The target was a WGR domain-containing protein, and the sequence used here may cover just one domain of it.

Target sequence: MEQRRHWWNGKWGRLARRDVFLRVDGDRWHVEQRAGGAEGISRFYEYDSVEEAEDTIRALMEGPDTWRELSPRPPSGWTPPV

Its binding site combined strand residues with loops rich in arginine. The binder was a helical minibinder of 79 residues.

Starting binder: SLYDKAKEVVEEVVKEDPNKIDMEKVKDKFIEKIIKKDPEEFREKMQKKYGKEGSKPISLDSAEYHLSDLLDEVIDEYQ

Co-folded model of the target and the binder:
């Protein structure tokens, strides 16, 4: 499974921090919403298309938080912008 | 070390209110005292701890993200 994108709501501490991950495994697209950091609780969503996964990600990031995209491995400068 | 600096910041916040740890105050103090003082030094320390050798440098946002993980560890051990 390959991680494509990762967002963080910029909050510190286990009560407030949230992460959203976009991953791909073959033809399946996976969204993980994590609450509480590395030892937190996750919810998982699977889709046949990236468009559906992105719709879910957009919905998960609705609200007052200011989400930041993280690049622990730079995902965007390498492939998709073409 | 960065862990020791994080412990110092947490201790300052606890001293101000011994009944709870205000994570927004911890964040603000760490940003002012450590990150803004020398942002590149901070990024380099986080790159050494969380980066891969030969990988592209981590962004400051990514370094700040990993710091939040470090502080979770500090708070767990403080109690």
């Amino acid at each position: 499974m390959e991680q494509r994108r990762h967002w963080w709501n910029g909050k510190w501490g286990r009560l407030a921090r949230r992460d959203v991950f976009l991953r791909v495994d073959g033809d399946r697209w996976h969204v993980e919403q994590r609450a509480g950091g590395a030892e937190g609780i996750s919810r998982f969503y699977e889709y046949d298309s990236v468009e559906e996964a992105e719709d879910t990600i957009r919905a998960l990031m609705e609200g007052p938080d200011t989400w930041r995209e993280l690049s622990p491995r730079p995902p965007s400068g390498w492939t998709p912008p073409v | 070390s960065l862990y020791d600096k994080a412990k110092e910041v947490v201790e300052e916040v606890v001293k101000e209110d011994p009944n709870k740890i205000d994570m927004e105050k911890v964040k603000d103090k760490f940003i002012e005292k450590i990150i803004k003082k020398d942002p590149e030094e901070f990024r380099e320390k986080m790159q050494k701890k969380y980066g891969k050798e030969g990988s592209k440098p981590i962004s400051l946002d990514s370094a700040e993200y990993h710091l939040s993980d470090l502080l979770d560890e500090v708070i767990d051990e403080y109690q």

On the target, the strands supplied His6, Trp8 and Asp19, while the loops supplied Trp12, Gly13, Arg14 and Arg17, along with the stretch from Arg68 to Ser71. The binder faced them with its second and fourth helices. Each round made one substitution in the incumbent, the best binder so far. All structures and binding changes were computed, not measured in a lab.

## Round 1: Lys27

The variant with alanine in place of Lys27 was predicted to engage the target less strongly than the starting design, which stayed the incumbent. From helix 2, the lysine had rested against target Trp12 and hydrogen-bonded to the backbone of target Gly10, despite the like charge of target Arg68 nearby. The variant could not be placed reliably, perhaps for want of that bond.

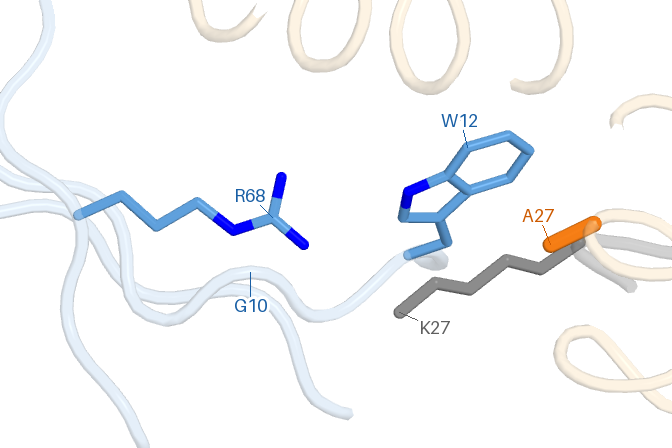
Alanine (orange) in place of Lys27 (gray), overlaid on the earlier pose, with target Gly10, Trp12 and Arg68 in blue. Each close-up shows one of several predicted models, with close polar atoms joined by dashes; the text counts only contacts that most of the models share.

## Round 2: Glu64

Valine in place of Glu64 meant a predicted loss for complex formation, and it was dropped. This helix 4 glutamate had lain against target Trp8 and Trp12 and formed a salt bridge with target Arg68. Valine has no charge to offer an arginine, which may explain why no dependable pose emerged.

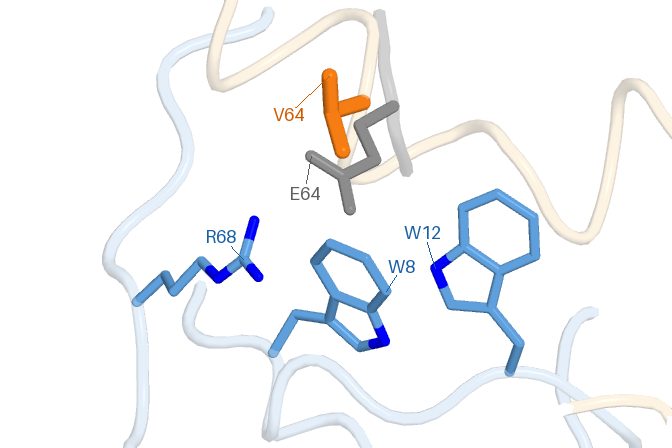
Valine in place of Glu64, overlaid on the earlier pose beside target Trp8, Trp12 and Arg68.

## Round 3: Ser62

With aspartate in place of Ser62, the binder was predicted to bind more readily, and it became the incumbent. The helix 4 serine had hydrogen-bonded to the backbone of target Ser71. Aspartate kept that bond and also reached the Ser71 side chain. The added bonding plausibly outweighed the packing lost between binder Tyr65 and target Arg17.

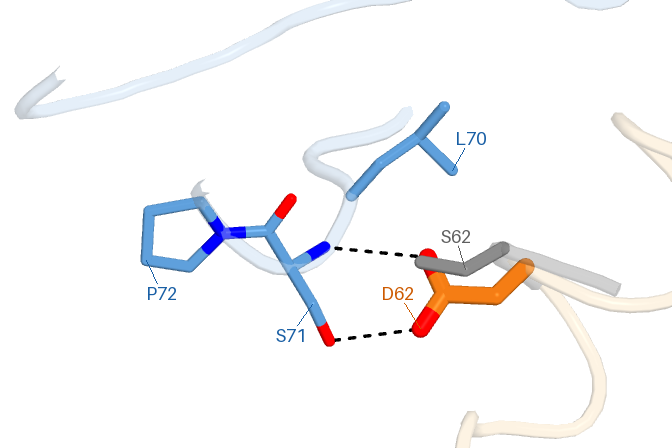
Aspartate in place of Ser62, with target Leu70, Ser71 and Pro72.

## Round 4: His66

Next came lysine in place of His66. Predicted affinity was about level with the incumbent's, so histidine stayed. On helix 4, histidine had only grazed target Arg73, and lysine merely brushed target Trp78. Neither seemed to contribute much to the interface.

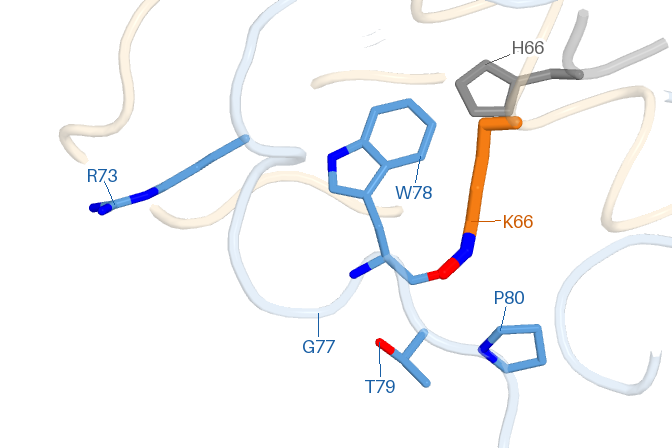
Lysine in place of His66, with target Arg73 and Trp78.

## Round 5: Ser68

The variant with aspartate in place of Ser68 was expected to bind far more weakly, and it was set aside. The small helix 4 serine had sat against target Trp12, whereas the variant's position was uncertain. A carboxylate pressed against an aromatic ring gives up favorable contact with water, a likely cost here.

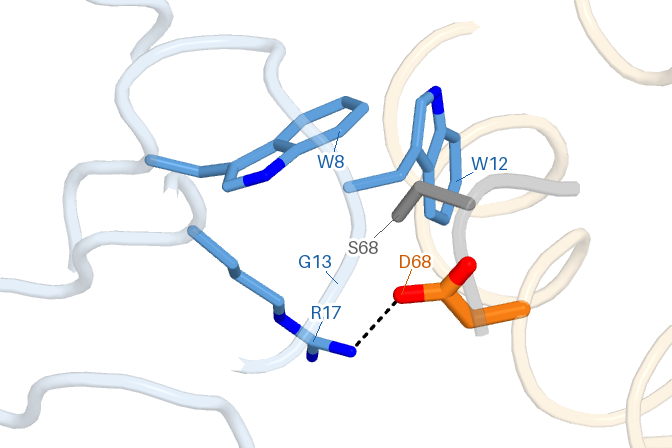
Aspartate in place of Ser68, with target Trp8, Trp12, Gly13 and Arg17.

## Round 6: Glu64

With tryptophan in place of Glu64, the modelled binder engaged the target far less strongly and found no convincing pose. The incumbent kept its glutamate, which touched target Trp8 and paired with target Arg68. A small and a large hydrophobic replacement had now both lost ground, suggesting that the charge mattered.

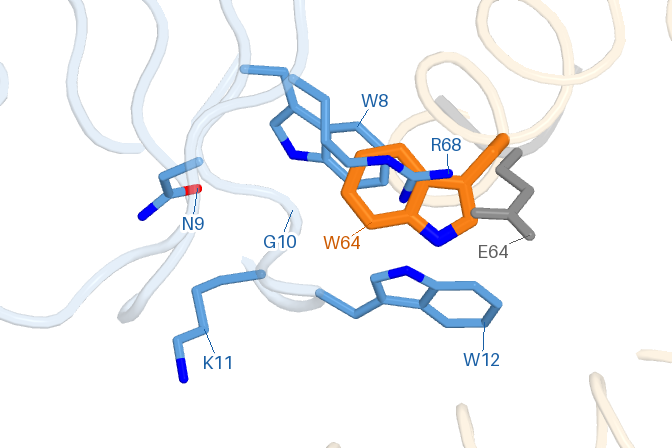
Tryptophan in place of Glu64, overlaid on the earlier pose near target Trp8, Trp12 and Arg68.

## Round 7: Tyr65

Leucine in place of Tyr65 brought a large predicted loss in complex formation and was discarded. From helix 4, the tyrosine had nestled among target His6, Trp8, Asp19 and Leu70, hydrogen-bonding to Asp19. Leucine is hydrophobic but lacks the flat ring and the hydroxyl, which may be why its complex was poorly defined.

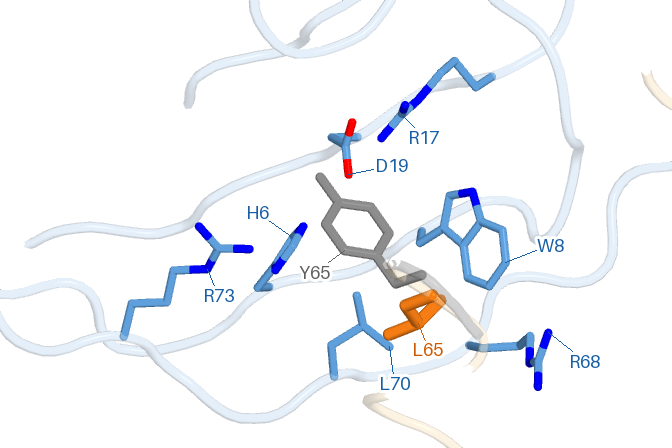
Leucine in place of Tyr65, overlaid on the earlier pose among target His6, Trp8, Asp19 and Leu70.

## Round 8: Glu24

Given tryptophan in place of Glu24, the binder was predicted to bind far less readily, and the incumbent stood. This helix 2 glutamate had only skimmed target Lys11, and the variant gave no trustworthy pose, so the contacts did not explain the drop. Losing a negative charge near a positive loop was one possibility.

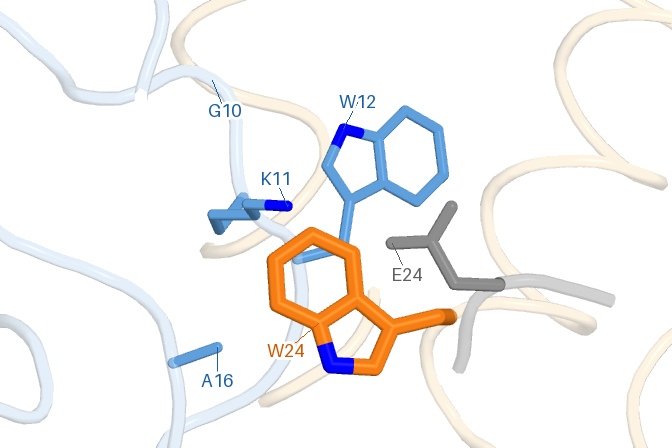
Tryptophan in place of Glu24, overlaid on the earlier pose near target Lys11 and Trp12.

## Round 9: Tyr65

This round put arginine in place of Tyr65. Computed affinity fell steeply, and tyrosine remained. Arginine could in principle have paired with target Asp19, but no reliable arrangement appeared. Its flexible, charged chain probably stood in poorly for a ring against target His6, Trp8 and Leu70.

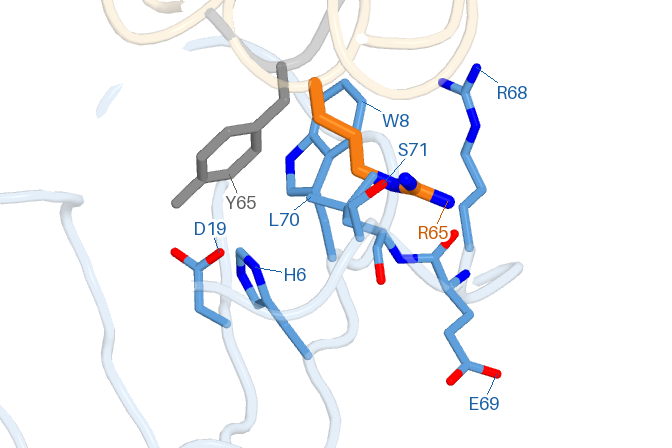
Arginine in place of Tyr65, overlaid on the earlier pose among target His6, Trp8, Asp19 and Leu70.

## Round 10: Lys27

With alanine in place of Lys27, now alongside binder Asp62, the variant was expected to bind far more tightly, and it became the incumbent. Alanine touched target Trp12 as lysine had. Binder Glu24 gained packing against Trp12 and a hydrogen bond to its backbone, and binder Ser68 gained a hydrogen bond to target Arg17. Meanwhile, binder Phe30 and Glu64 lost touch with target Trp12 and Trp8, respectively.

The same substitution had hurt in round 1, when only binder position 62 differed. By now the lysine no longer showed its bond to target Gly10, so trimming it may have cost less and let helix 2 settle against the loop.

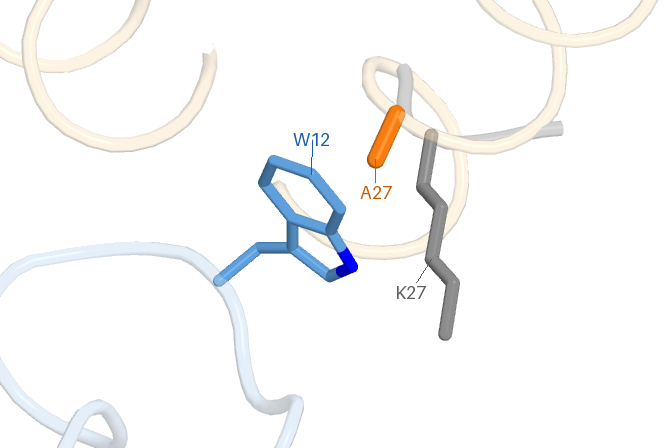
Alanine in place of Lys27 beside target Trp12, with the old binder overlaid on the new pose.

## Round 11: Glu24

The variant with tyrosine in place of Glu24 engaged the target far less strongly in the prediction and was rejected. The incumbent's glutamate lay against target Trp12 and bonded to its backbone. Tyrosine yielded no credible pose, possibly because a bulky neutral ring could not do a carboxylate's job.

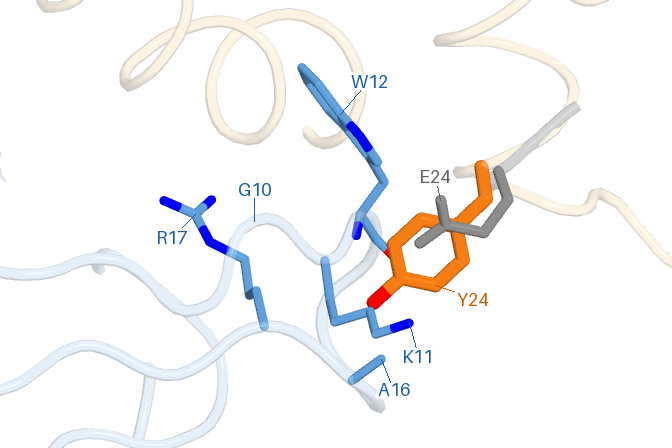
Tyrosine in place of Glu24, overlaid on the earlier pose near target Lys11, Trp12 and Arg17.

## Round 12: Gly54

For proline in place of Gly54, the computed consequence was a large loss in binding, so glycine stayed. It sat in a binder loop without lasting target contact, and the variant's placement was unresolved, so contacts offered no explanation. Glycine allows backbone angles that proline forbids, and the loop may have needed them.

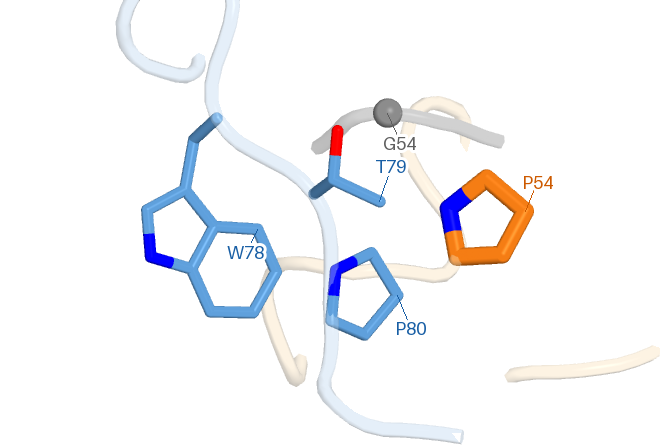
Proline in place of Gly54, overlaid on the earlier pose with target Trp78, Thr79 and Pro80.

## Round 13: Asp61

Carrying proline in place of Asp61, the binder was predicted to bind far less readily and was not kept. The aspartate had formed a salt bridge with target Arg68. Proline removed that charge and may also have disturbed helix 4, but without a dependable pose the effects could not be separated.

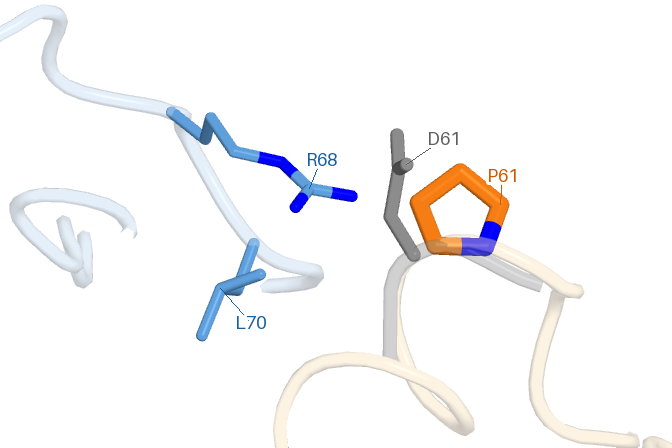
Proline in place of Asp61, overlaid on the earlier pose beside target Arg68 and Leu70.

## Round 14: Tyr65

Then came glutamine in place of Tyr65. Predicted affinity was sharply lowered, the pose was uncertain, and the incumbent held. Glutamine can form hydrogen bonds, as tyrosine did with target Asp19, but like leucine and arginine it has no aromatic ring. The patch around target His6 and Trp8 seemed to prefer a ring and a polar tip together.

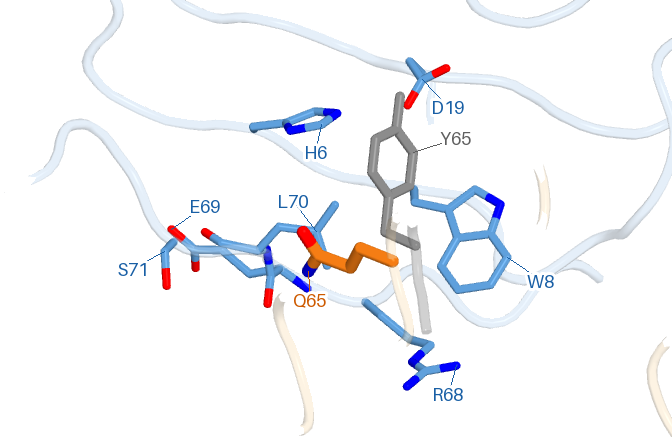
Glutamine in place of Tyr65, overlaid on the earlier pose among target His6, Trp8, Asp19 and Leu70.

## Round 15: Glu24

Threonine in place of Glu24 was expected to make binding far weaker, and it was dropped. No secure pose replaced the one in which glutamate held the backbone of target Trp12. Since threonine is small, bulk alone could not explain the losses here. Tryptophan, tyrosine and threonine all lacked the flexible, negatively charged side chain, the likelier common cause.

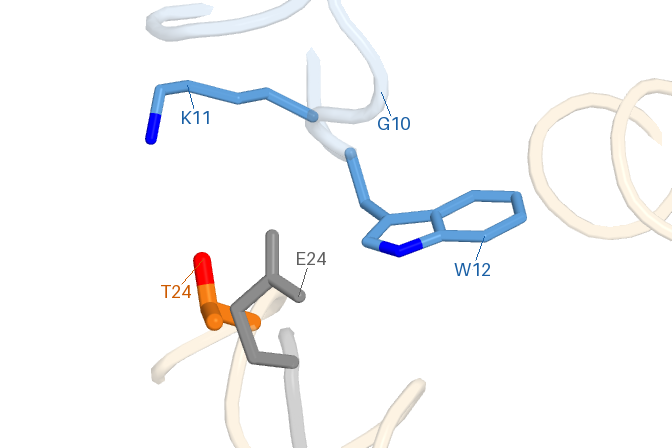
Threonine in place of Glu24, with target Gly10, Lys11 and Trp12.

## Round 16: Asp72

The variant with tyrosine in place of Asp72 was predicted to engage the target far less strongly and went no further. The helix 4 aspartate had leaned on target Arg14 and formed a salt bridge with target Arg17. Tyrosine made no consistent contact and the binder shifted, suggesting that the charge pair had helped fix its position.

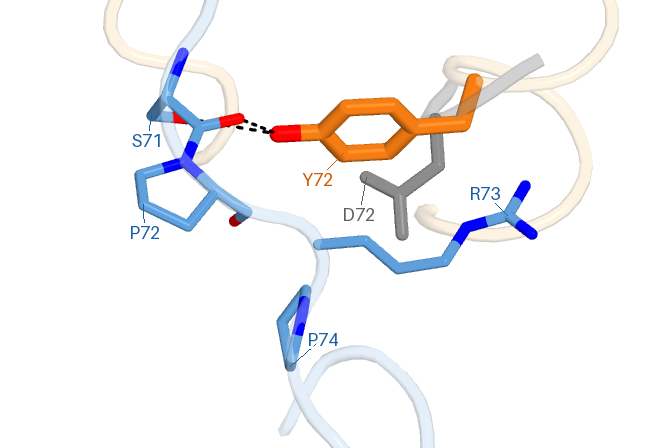
Tyrosine in place of Asp72, with target Ser71 through Pro74 and the old binder overlaid on the new pose.

## Round 17: Leu71

Valine in place of Leu71 produced a large computed loss in complex formation, so leucine remained on helix 4. Both side chains touched target Trp12, but with valine the binder moved, and its Glu24 lost both its packing and its hydrogen bond there. Leucine's extra reach may have set the spacing those contacts needed.

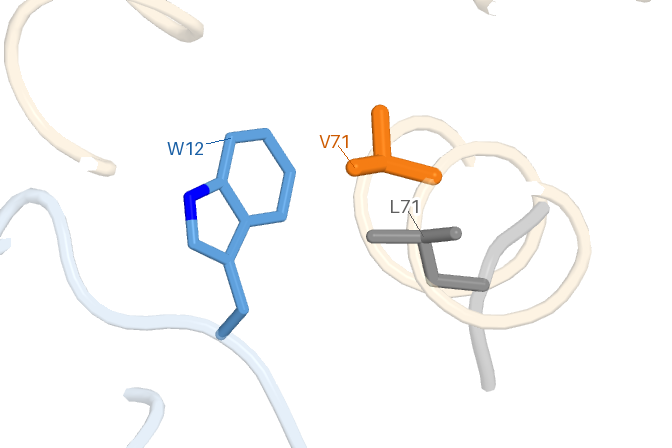
Valine in place of Leu71, beside target Trp12.

## Round 18: Ala27

With valine in place of Ala27, the modelled binder bound far less readily, and alanine was retained. Its methyl group had fitted against target Trp12, while the valine variant could not be positioned with confidence. Valine branches close to the backbone, which could have crowded that contact or strained helix 2.

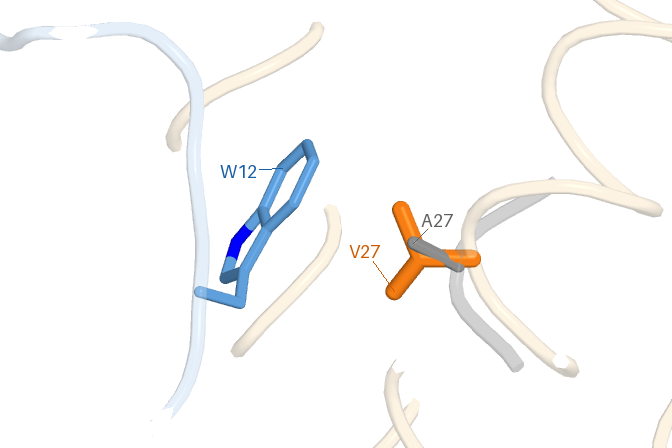
Valine in place of Ala27, beside target Trp12.

## Round 19: Met23

The variant with proline in place of Met23 was expected to bind more tightly, and it became the incumbent. Both residues lay against target Trp12 and Gly13, so the contacts did not explain the gain. Proline often disrupts helices but can suit their first turn, and it may have steadied this part of helix 2.

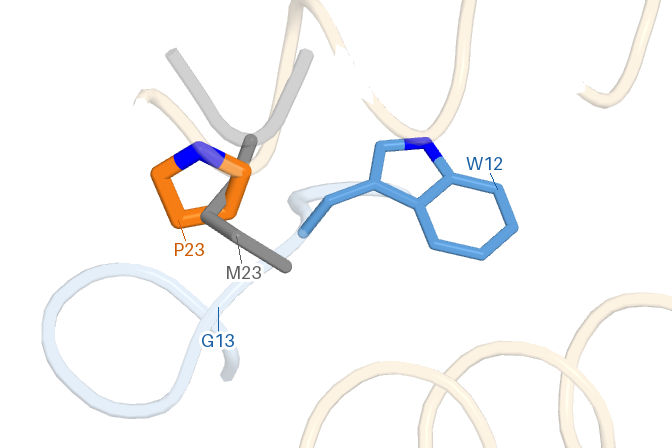
Proline in place of Met23, with target Trp12 and Gly13.

## What this target wants

The best design overall came from round 19. It carried proline in place of Met23, alanine in place of Lys27 and aspartate in place of Ser62. Its predicted binding was far better than the starting design's, and its interface was modelled with confidence.

Final binder: SLYDKAKEVVEEVVKEDPNKIDPEKVADKFIEKIIKKDPEEFREKMQKKYGKEGSKPISLDDAEYHLSDLLDEVIDEYQ

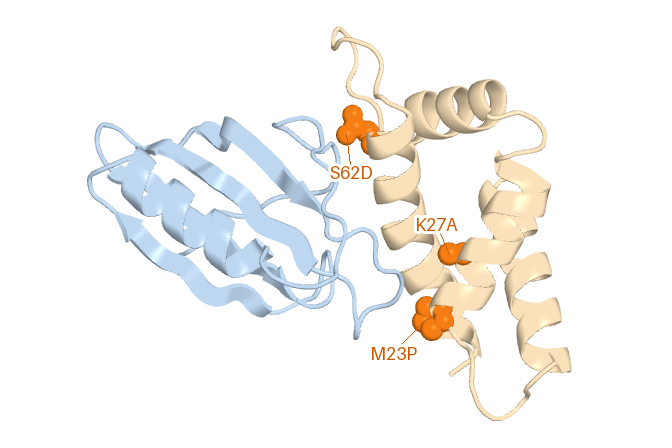
The whole final complex, with the target pale blue, the binder pale orange and binder Pro23, Ala27 and Asp62 as orange spheres.

The predictions favored a close fit around target Trp12, built from binder Pro23, Glu24, Ala27, Leu67, Ser68 and Leu71. They preferred small side chains at 27 and 68, leucine's reach at 71, and a glutamate at 24 that could bond to the target backbone. Alanine at 27 helped only once binder Asp62 was present, a reminder that a substitution's value can depend on the rest of the design.

They also favored binder Tyr65 against the target's strands, with acidic residues along helix 4. Binder Asp61 and Glu64 paired with target Arg68, binder Asp72 paired with target Arg17, and binder Asp62 bonded to target Ser71. Binder Asp69 and Asp76 met target Arg17 and Arg14, respectively, although they, like binder Leu67, were never varied.

In the binder, the predictions argued against replacing the acids at 24, 61, 64 or 72, giving up the tyrosine at 65, or introducing aspartate at 68, valine at 27 or 71, or proline at 54 or 61.